The target is a DUF3006 domain-containing protein from Chitinophaga.

Target sequence: MEQFTLDFDLDGKGYIVVVTPQTMPDGTIYNARLEDLDIRFLPAEDGSLLPVSTTGADPRLLNAIATRILERVNAKNRGKDMGSIP

Starting antibody Fv, with the heavy chain (HC) and light chain (LC) each numbered sequentially: VH: EVQLVESGGGVVQPGGSLRLSCAASGFLSRDNRVHWVRQAPGKGLEWVSVISGRGTLKYYADSVKGRFSISRDDSKNSLYLQMNSLRTEDTALYYCAKEALFYDGGVRYPLEVMDVWGQGTTVTVSS VL: QSVLTQPPSASGTPGQRVTISCSGSSSNIGSSYVNWYQQLPGTAPKLLIYSNNKRPSGVPDRFSGSKSGTSASLAISGLQSEDEADYYCAAMDNSMRWVFGGGTKLTVL

Structure prediction before any mutation:
């Protein structure tokens, strides 16, 4: 899966996050880059994503990113066509 | 109809300044990333700059960083490129271009591709 | 020097299939979607292919794109005289910058 961009608001502040998937034998790791943070998300057995390297990061932001990564991945896995340009 | 119209090109001497404008219609520039791309006479496309839809993030090519500044005015649905300390190698046709955006479930997914281009405005830097 | 490498020219006769290569690196094509733009003489670029292999509405299915590793390819089947244009590959890199190929001038003989 190619890298993708998340664009969302949290508490009235806009975030642009570039997510780079890294396929490993035991699952896919998602590397999230923000302007002032680099966050690695590891797959958990329950299907959630666990953030690491999170010193000083707002837990609500971490959860918002993890949720949107999973939503994007699940949409692709269902064969949903991302970005039909008319 | 989605359209972008550039203006503000002209002839300037090296070291001079120009401000280019990009008027958007048929979409909200506030929701979309918008790019500047230039093309020197007889040459290929060169990416110059991008501004995020919220205007909080701006990125520049190394060749223009520190000299060019991208901005937006939401009340006019317009974007600008302020070009300072111009050099002869900045001579080009300057396009603005909209990045494609996909909506799903209330989430915006930028597609990292420029789907609508203006016709360009010419900048000539010459003594 | 463009970041993505394309042949400077390509040619074919009407009805033939022509391919245009685009070579990059792990920091761009290897991790990002590849897009293709067509530029007819004297006009602005037009989006031809996005997300490696998808066509916008209005682009004929004789245009196709593919990606493998750090390289991409544009194929044009059933070549027509109106396909004479410059073709550019493009991708976002891992630093929020967009990079273009140097362009390929396609001549229809």
């Amino acid at each position: 899966m190619e890298q993708f961009t998340l664009d969302f608001d949290l508490d009235g502040k806009g975030y642009i996050v570039v997510v780079t998937p890294q396929t490993m034998p035991d699952g896919t790791i998602y590397n999230a880059r923000l302007e002032d943070l680099d966050i690695r998300f590891l797959p958990a057995e329950d299907g959630s994503l666990l953030p690491v390297s999170t010193t000083g990061a707002d837990p609500r932001l971490l959860n918002a990113i993890a949720t949107r990564i999973l939503e994007r991945v699940n949409a692709k896995n269902r064969g949903k066509d991302m970005g039909s340009i008319p | 109809e989605v359209q972008l119209v550039e203006s503000g090109g002209g002839v300037v001497q090296p070291g001079g300044s120009l401000r280019l404008s990009c008027a958007a219609s048929g979409f909200l520039s506030r929701d979309n990333r918008v790019h500047w791309v230039r093309q020197a006479p007889g040459k290929g496309l060169e990416w110059v700059s991008v501004i995020s839809g919220r205007g909080t993030l701006k990125y520049y090519a190394d060749s223009v960083k520190g000299r060019f500044s991208i901005s937006r005015d939401d009340s006019k649905n317009s974007l600008y490129l302020q070009m300072n300390s111009l050099r002869t190698e900045d001579t080009a046709l300057y396009y603005c271009a909209k990045e494609a955006l996909f909506y799903d479930g209330g989430v915006r997914y930028p597609l990292e591709v420029m789907d609508v281009w203006g016709q360009g405005t010419t900048v000539t830097v010459s003594s | 020097q463009s970041v993505l490498t394309q042949p400077p020219s390509a040619s074919g006769t009407p009805g033939q299939r022509v391919t245009i290569s685009c070579s990059g690196s792990s920091s761009n094509i290897g991790s990002s979607y590849v897009n293709w733009y067509q530029q007819l003489p004297g006009t602005a670029p037009k989006l031809l292919i996005y997300s490696n292999n998808k066509r916008p509405s209005g682009v004929p299915d004789r245009f196709s794109g593919s990606k493998s590793g750090t390289s991409a390819s544009l194929a044009i089947s059933g070549l027509q005289s109106e396909d004479e244009a410059d073709y550019y590959c493009a991708a976002m890199d891992n630093s929020m910058r967009w990079v273009f190929g140097g362009g390929t001038k396609l001549t229809v003989l």

All structures and binding effects described here are computed predictions, and none is an experimental measurement.

The first mutant, HC Y109S, is predicted to bind worse than its parent, the starting design. It replaces a large aromatic side chain in CDR-H3 with a small polar one. Neither design has a reliably modelled pose, so no particular contact can be blamed, and the tyrosine stays.

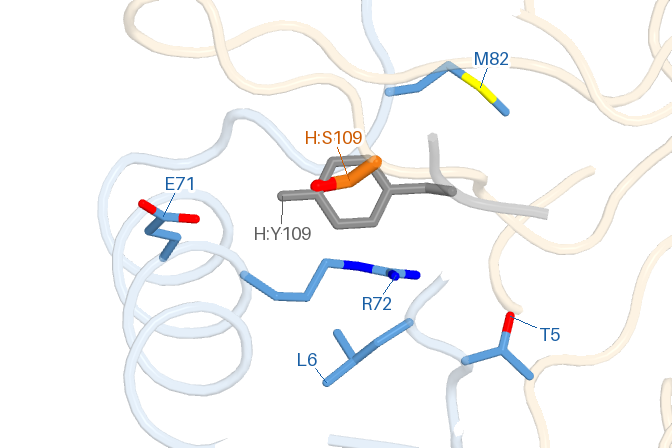
HC Y109S near target T5, L6, E71, R72 and M82, with the old side chain in gray, the new one in orange and target residues in blue. The close-ups each come from a single predicted structure, whose polar contacts are dashed; the text follows the consensus of the predictions, so the two can differ.

With LC S57K, predicted binding is essentially unchanged. The mutation adds a long, positively charged side chain to CDR-L2, but the placement of the antibody remains uncertain and there are no dependable contacts to compare. The parent is retained.

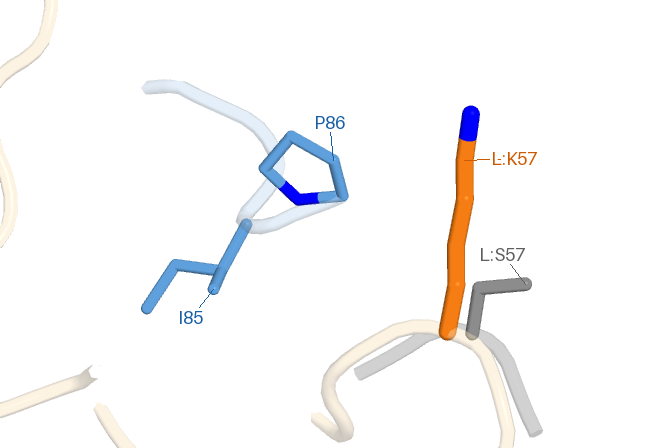
LC S57K beside target I85 and P86.

HC R33G is expected to hurt. Glycine removes both the charge and the side chain from this CDR-H1 position and makes the backbone more flexible. Either could matter, but without a trustworthy pose the cause is open. The arginine is kept.

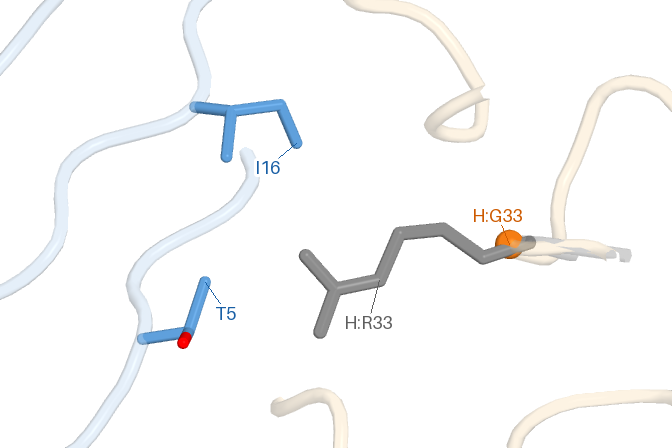
HC R33G with target T5 and I16.

HC D104Y improves predicted binding. The model now settles on a pose, in which the new CDR-H3 tyrosine rests against E71 and A75 on a target helix. A broad ring can cover the alanine methyl group and the glutamate's carbon chain, whereas aspartate would bring a negative charge near target E71. That is a plausible reason for the gain, and this mutant becomes the parent.

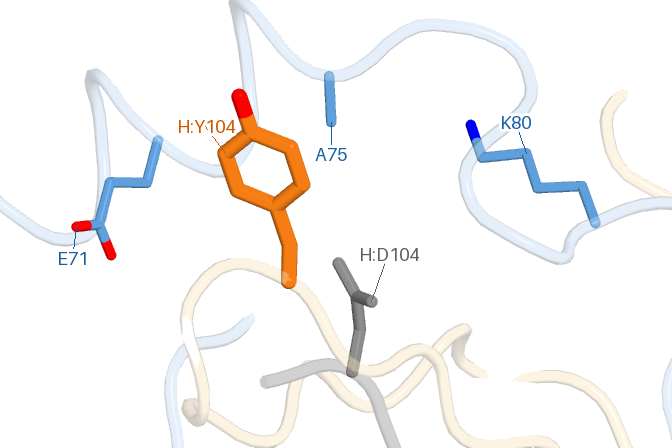
HC D104Y with target E71, A75 and K80.

The pair HC Y109I and LC D93N is predicted to bind much worse. In the parent, HC Y109 lies against target L6, R68 and R72 and hydrogen-bonds to E71, while LC D93 in CDR-L3 only grazes target Q3. The mutant has no reliable pose. Losing the ring looks the likelier cause, since branched isoleucine lacks its flat face, but the two mutations are not separated. Both are dropped.

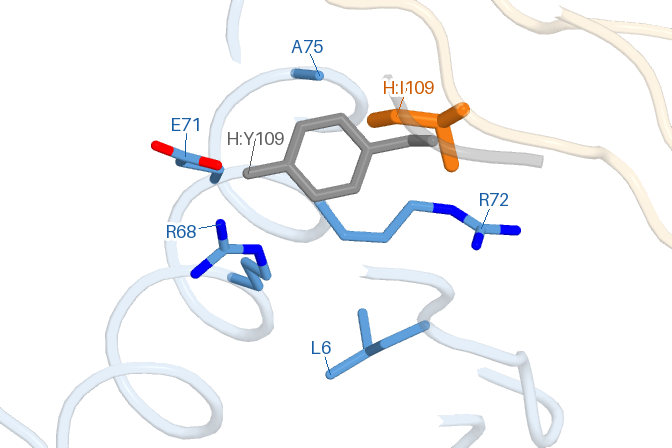
HC Y109I among target L6, R68, E71, R72 and A75.

Combining HC F102L with HC R108Q, both in CDR-H3, sharply reduces predicted binding. The parent's HC F102 sits against target A75, and HC R108 makes only marginal contact with target D7. The mutant gives up an aromatic ring and a positive charge near an acidic residue, and its pose becomes uncertain. Either loss could be responsible, and neither mutation is kept.

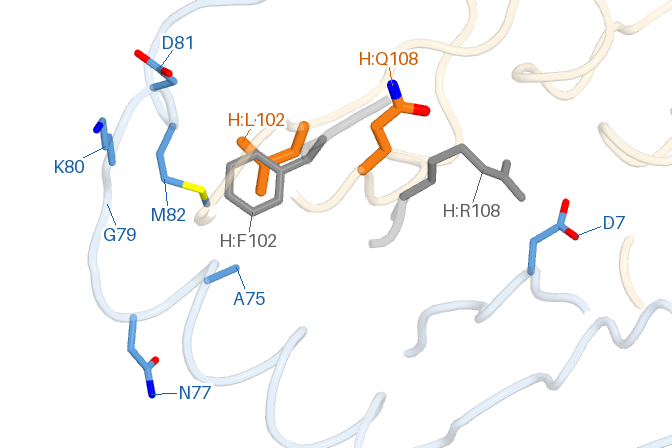
HC F102L and HC R108Q, with target D7, A75, K80, D81 and M82.

Together, HC R54H and LC S32R are expected to hurt badly. In the parent, HC R54 in CDR-H2 lies against target D9, and LC S32 in CDR-L1 hydrogen-bonds to target Q3. No dependable pose survives. Histidine is shorter than arginine and mostly neutral, while arginine may crowd a space that suits serine, so there are two possible culprits. The parent stands.

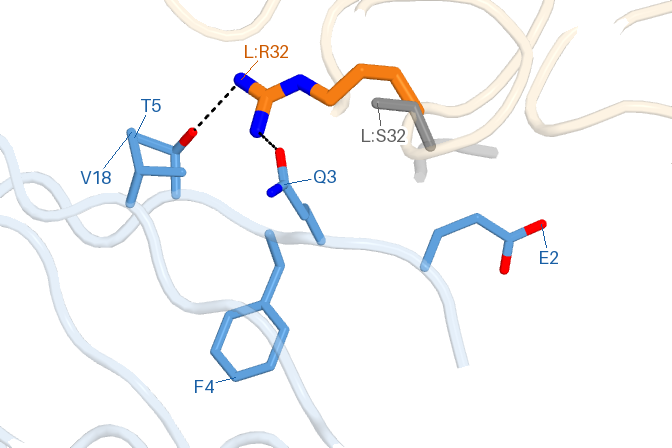
LC S32R near target E2, Q3, F4, T5 and V18.

LC Y50V with LC D93Y leaves predicted binding about the same. At framework position LC 50, a faint tyrosine contact with target M82 gives way to valine packing on I85. LC Y93 finds no steady partner, where aspartate had brushed target Q3. Elsewhere, HC Y109 gains packing on target E71, but LC S31 loses its packing on target Q3, and LC N94 its hydrogen bonds to target Q3 and R33. Gains and losses may cancel, and the pair is not carried forward.

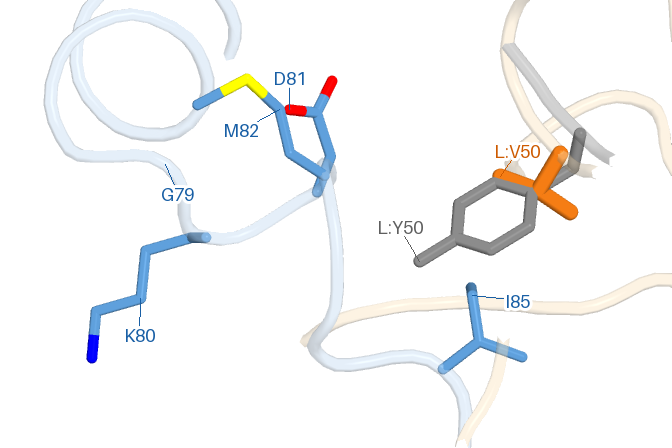
LC Y50V with target K80, D81, M82 and I85.

The mutant HC Y109Q is predicted to bind worse. Glutamine could in principle supply a hydrogen bond to target E71, as the tyrosine does, but it offers no ring to lay against target L6, R68 and R72. The pose becomes unreliable, suggesting that hydrogen-bonding ability alone is not enough here. Tyrosine remains.

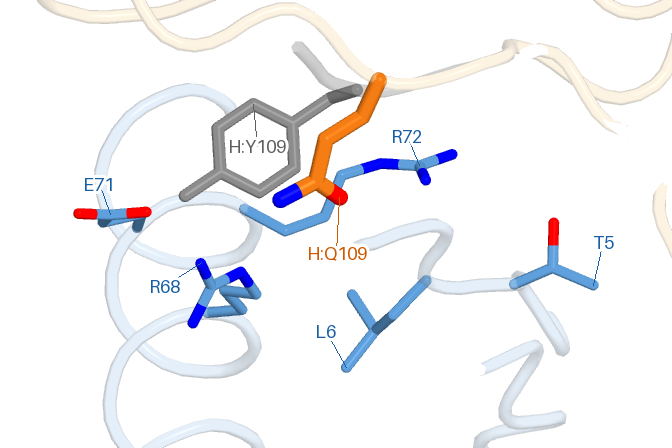
HC Y109Q with target T5, L6, R68, E71 and R72.

Predicted binding is effectively unchanged by LC S51A. The CDR-L2 serine has no consistent target contact, whereas the more hydrophobic alanine packs on target M82, as LC Y33 now does too. Meanwhile, packing is lost between HC R54 and target D9, HC Y104 and target E71, and HC Y109 and target L6. A local gain need not improve the whole interface, and the parent is kept.

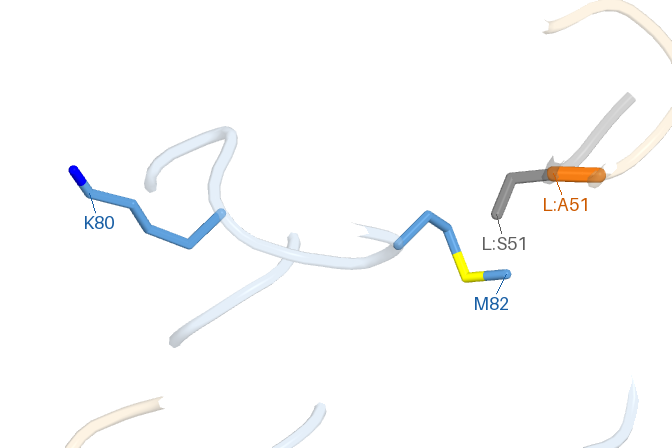
LC S51A beside target K80 and M82.

HC L111P greatly reduces predicted binding. The leucine only skims target R72 and M82, yet the mutant cannot be placed with confidence. Those light contacts hardly explain the result. Proline restricts the backbone and removes its amide hydrogen, so placing one right after HC P110 may distort CDR-H3. It is not adopted.

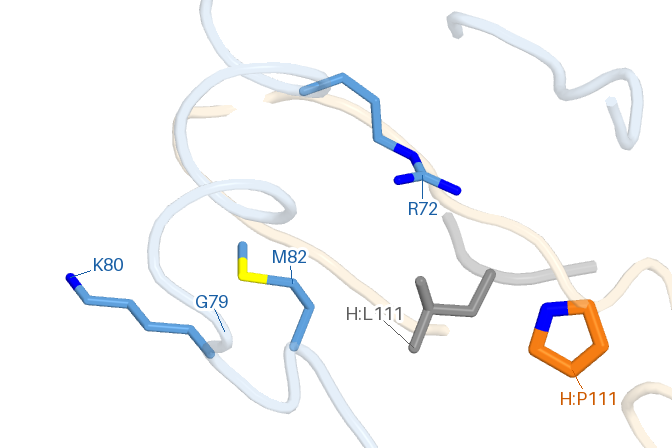
HC L111P near target R72, G79, K80 and M82.

Introducing HC Y109D and LC S32D together is expected to hurt. HC D109 still touches target L6, and forms a salt bridge with R68 and a hydrogen bond to the D7 backbone. It lacks the tyrosine's packing on the target arginines and its bond to E71. LC D32 rests against target Q3 without the serine's hydrogen bond. HC Y104 gains contact with target R72, while HC E112 leaves target F4 and LC N94 loses its bond to target Q3. The new salt bridge apparently cannot offset the combined losses, and both mutations are discarded.

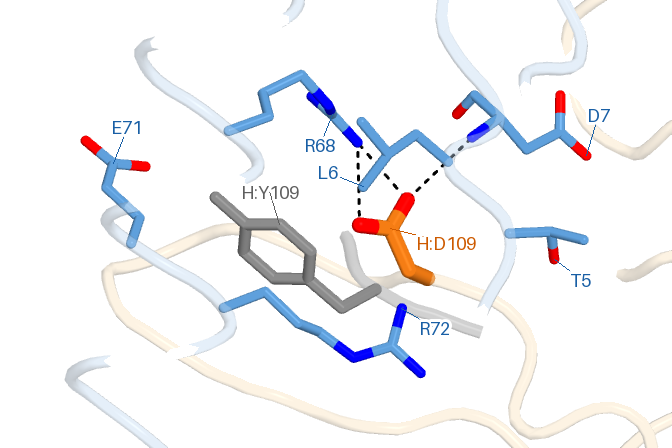
HC Y109D with target T5, L6, D7, R68, E71 and R72.

A mutant carrying HC Y59F and HC F102Q is predicted to bind far worse. HC Y59 in CDR-H2 has just a glancing contact with target I16 and loses only its hydroxyl. HC F102 trades the ring that meets target A75 for a polar amide. The pose is again uncertain. Both mutants lacking this phenylalanine fare very poorly, which points to the ring, although each carries a second mutation. The parent stays.

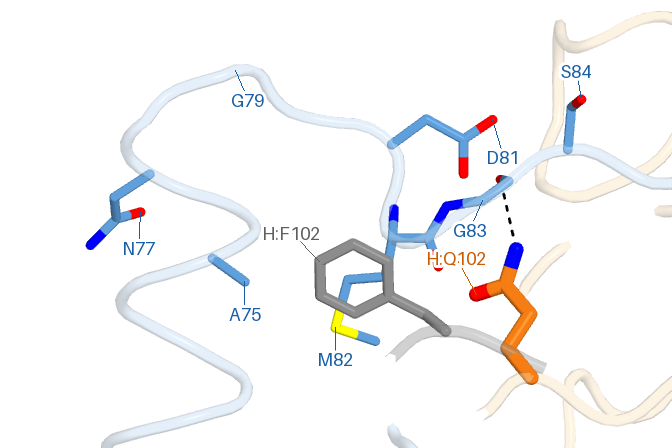
HC F102Q near target A75, N77, D81, M82 and G83.

With HC Y109F, predicted binding is improved. Removing the hydroxyl ends the hydrogen bond to target E71, but the ring now packs on that residue as well as L6, R68 and R72. HC Y104 also gains contact with target N74, while HC P110 loses a backbone hydrogen bond and HC E112 a salt bridge, both to target R72. Alongside the serine, isoleucine, glutamine and aspartate mutants, this suggests that the site favors an aromatic face and can spare the hydroxyl. This is the new parent.

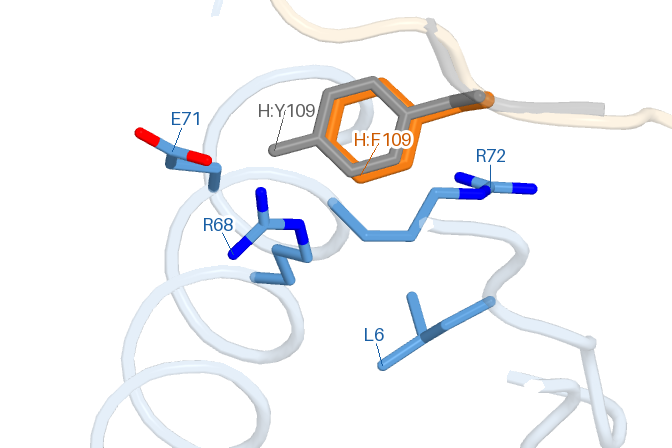
HC Y109F among target L6, R68, E71 and R72.

HC E112L is expected to hurt severely. This CDR-H3 glutamate packs against F4 and T5 on a target strand and hydrogen-bonds to both the side chain and backbone of T5. Leucine can make neither bond, and the mutant has no convincing pose. A hydrophobic group here probably leaves the target's polar atoms without partners, so it is rejected.

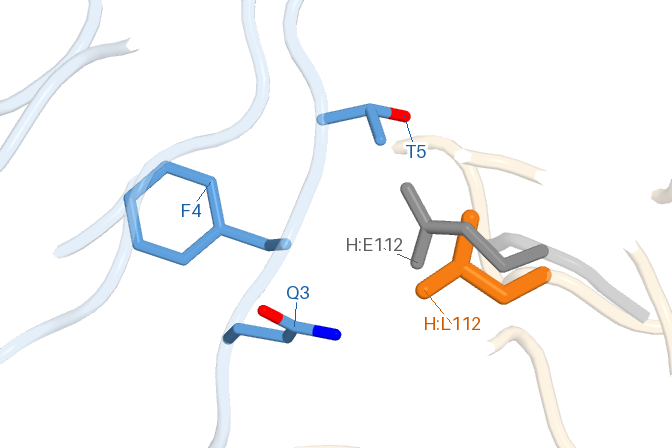
HC E112L laid onto the parent's pose, with target Q3, F4 and T5.

The combination of HC E112D and LC S57K is predicted to bind much better. The shorter aspartate keeps the hydrogen bonds and packing with target T5 but no longer rests on F4. LC K57 only brushes target I85 and P86, where serine had a backbone-to-backbone hydrogen bond with P86. HC F102 shifts from target G83 onto K80 and D81, HC Y104 gains target K80, and LC N94 loses its bond to target Q3.

The shorter acid may let CDR-H3 seat its rings more snugly. However, HC E112D is never tested alone, and the earlier neutral result for LC S57K comes from a different parent with no reliable pose, so the credit belongs to the pair. Both mutations enter the parent.

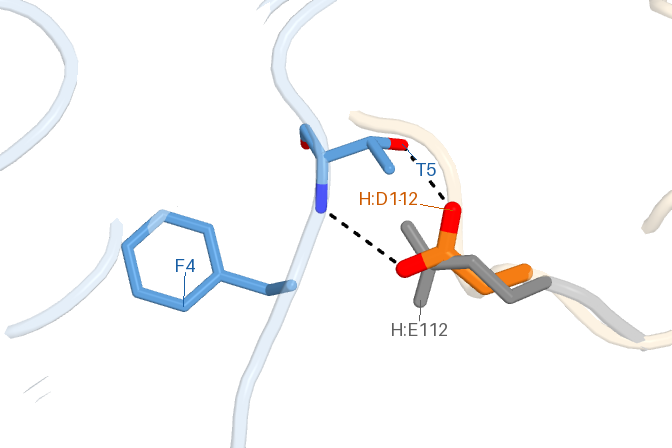
HC E112D beside target F4 and T5.

The reversion HC Y104D strongly reduces predicted binding. Tyrosine lies against target E71, N74, A75 and K80 and hydrogen-bonds to N74 and R78. Aspartate keeps the A75 contact and forms a salt bridge with R78, but gives up the rest. HC F109 also loses packing on target R68, HC P110 on target L6, and HC D115 on target I85. The tyrosine thus seems to support contacts well beyond its own, and it is retained.

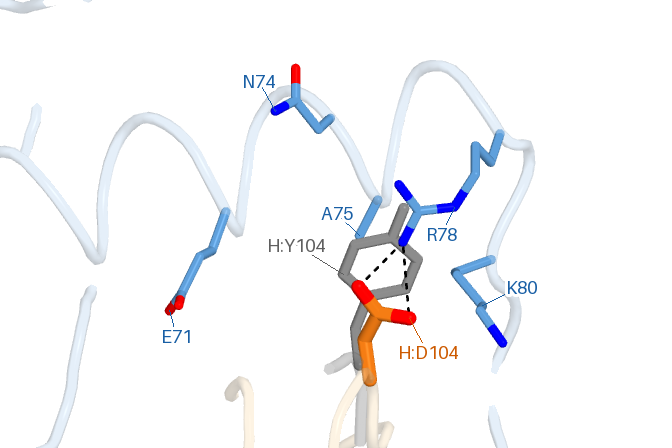
HC Y104D with target E71, N74, A75, R78 and K80.

The best design carries HC D104Y, HC Y109F, HC E112D and LC S57K. It has a confidently modelled interface and is predicted to bind far better than the starting antibody.

Final sequence: VH: EVQLVESGGGVVQPGGSLRLSCAASGFLSRDNRVHWVRQAPGKGLEWVSVISGRGTLKYYADSVKGRFSISRDDSKNSLYLQMNSLRTEDTALYYCAKEALFYYGGVRFPLDVMDVWGQGTTVTVSS VL: QSVLTQPPSASGTPGQRVTISCSGSSSNIGSSYVNWYQQLPGTAPKLLIYSNNKRPKGVPDRFSGSKSGTSASLAISGLQSEDEADYYCAAMDNSMRWVFGGGTKLTVL

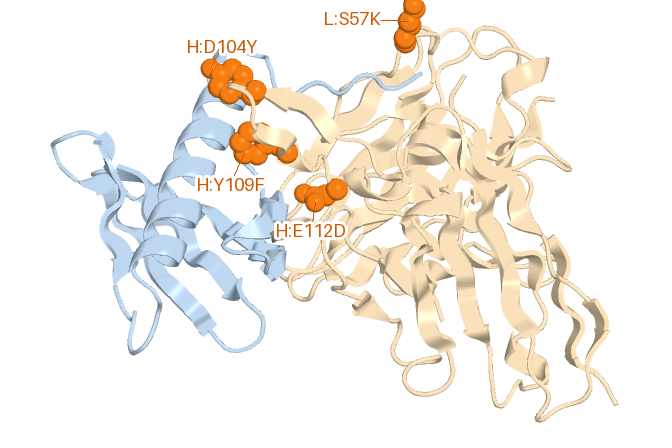
The final complex, with the target in pale blue, the binder in pale orange and side chains that differ from the start as orange spheres.

The predictions favor aromatic CDR-H3 side chains along the target helix around R68 to A75. Tyrosine at HC 104 combines packing with hydrogen bonds to target N74 and R78, and phenylalanine at HC 109 spans target L6 and the helix. Phenylalanine at HC 102, against target R72, A75, K80 and D81, also looks worth keeping, though that evidence comes from double mutants.

On the target's N-terminal strand, the predictions favor polar partners: an acid at HC 112 to hydrogen-bond with T5, with aspartate in the best design, and arginine at HC 33, which in the final model bonds to T5 and forms a salt bridge with D7. Around this core, LC S31 and LC S32 meet target Q3, HC L57, HC Y59 and LC M96 cover target I16, and LC L47, LC Y50 and LC P56 pack on target I85. These outer contacts are less well tested.

The predictions disfavor nonaromatic replacements for the CDR-H3 rings, even those that gain a salt bridge, along with proline at HC 111 and leucine in place of the acid at HC 112.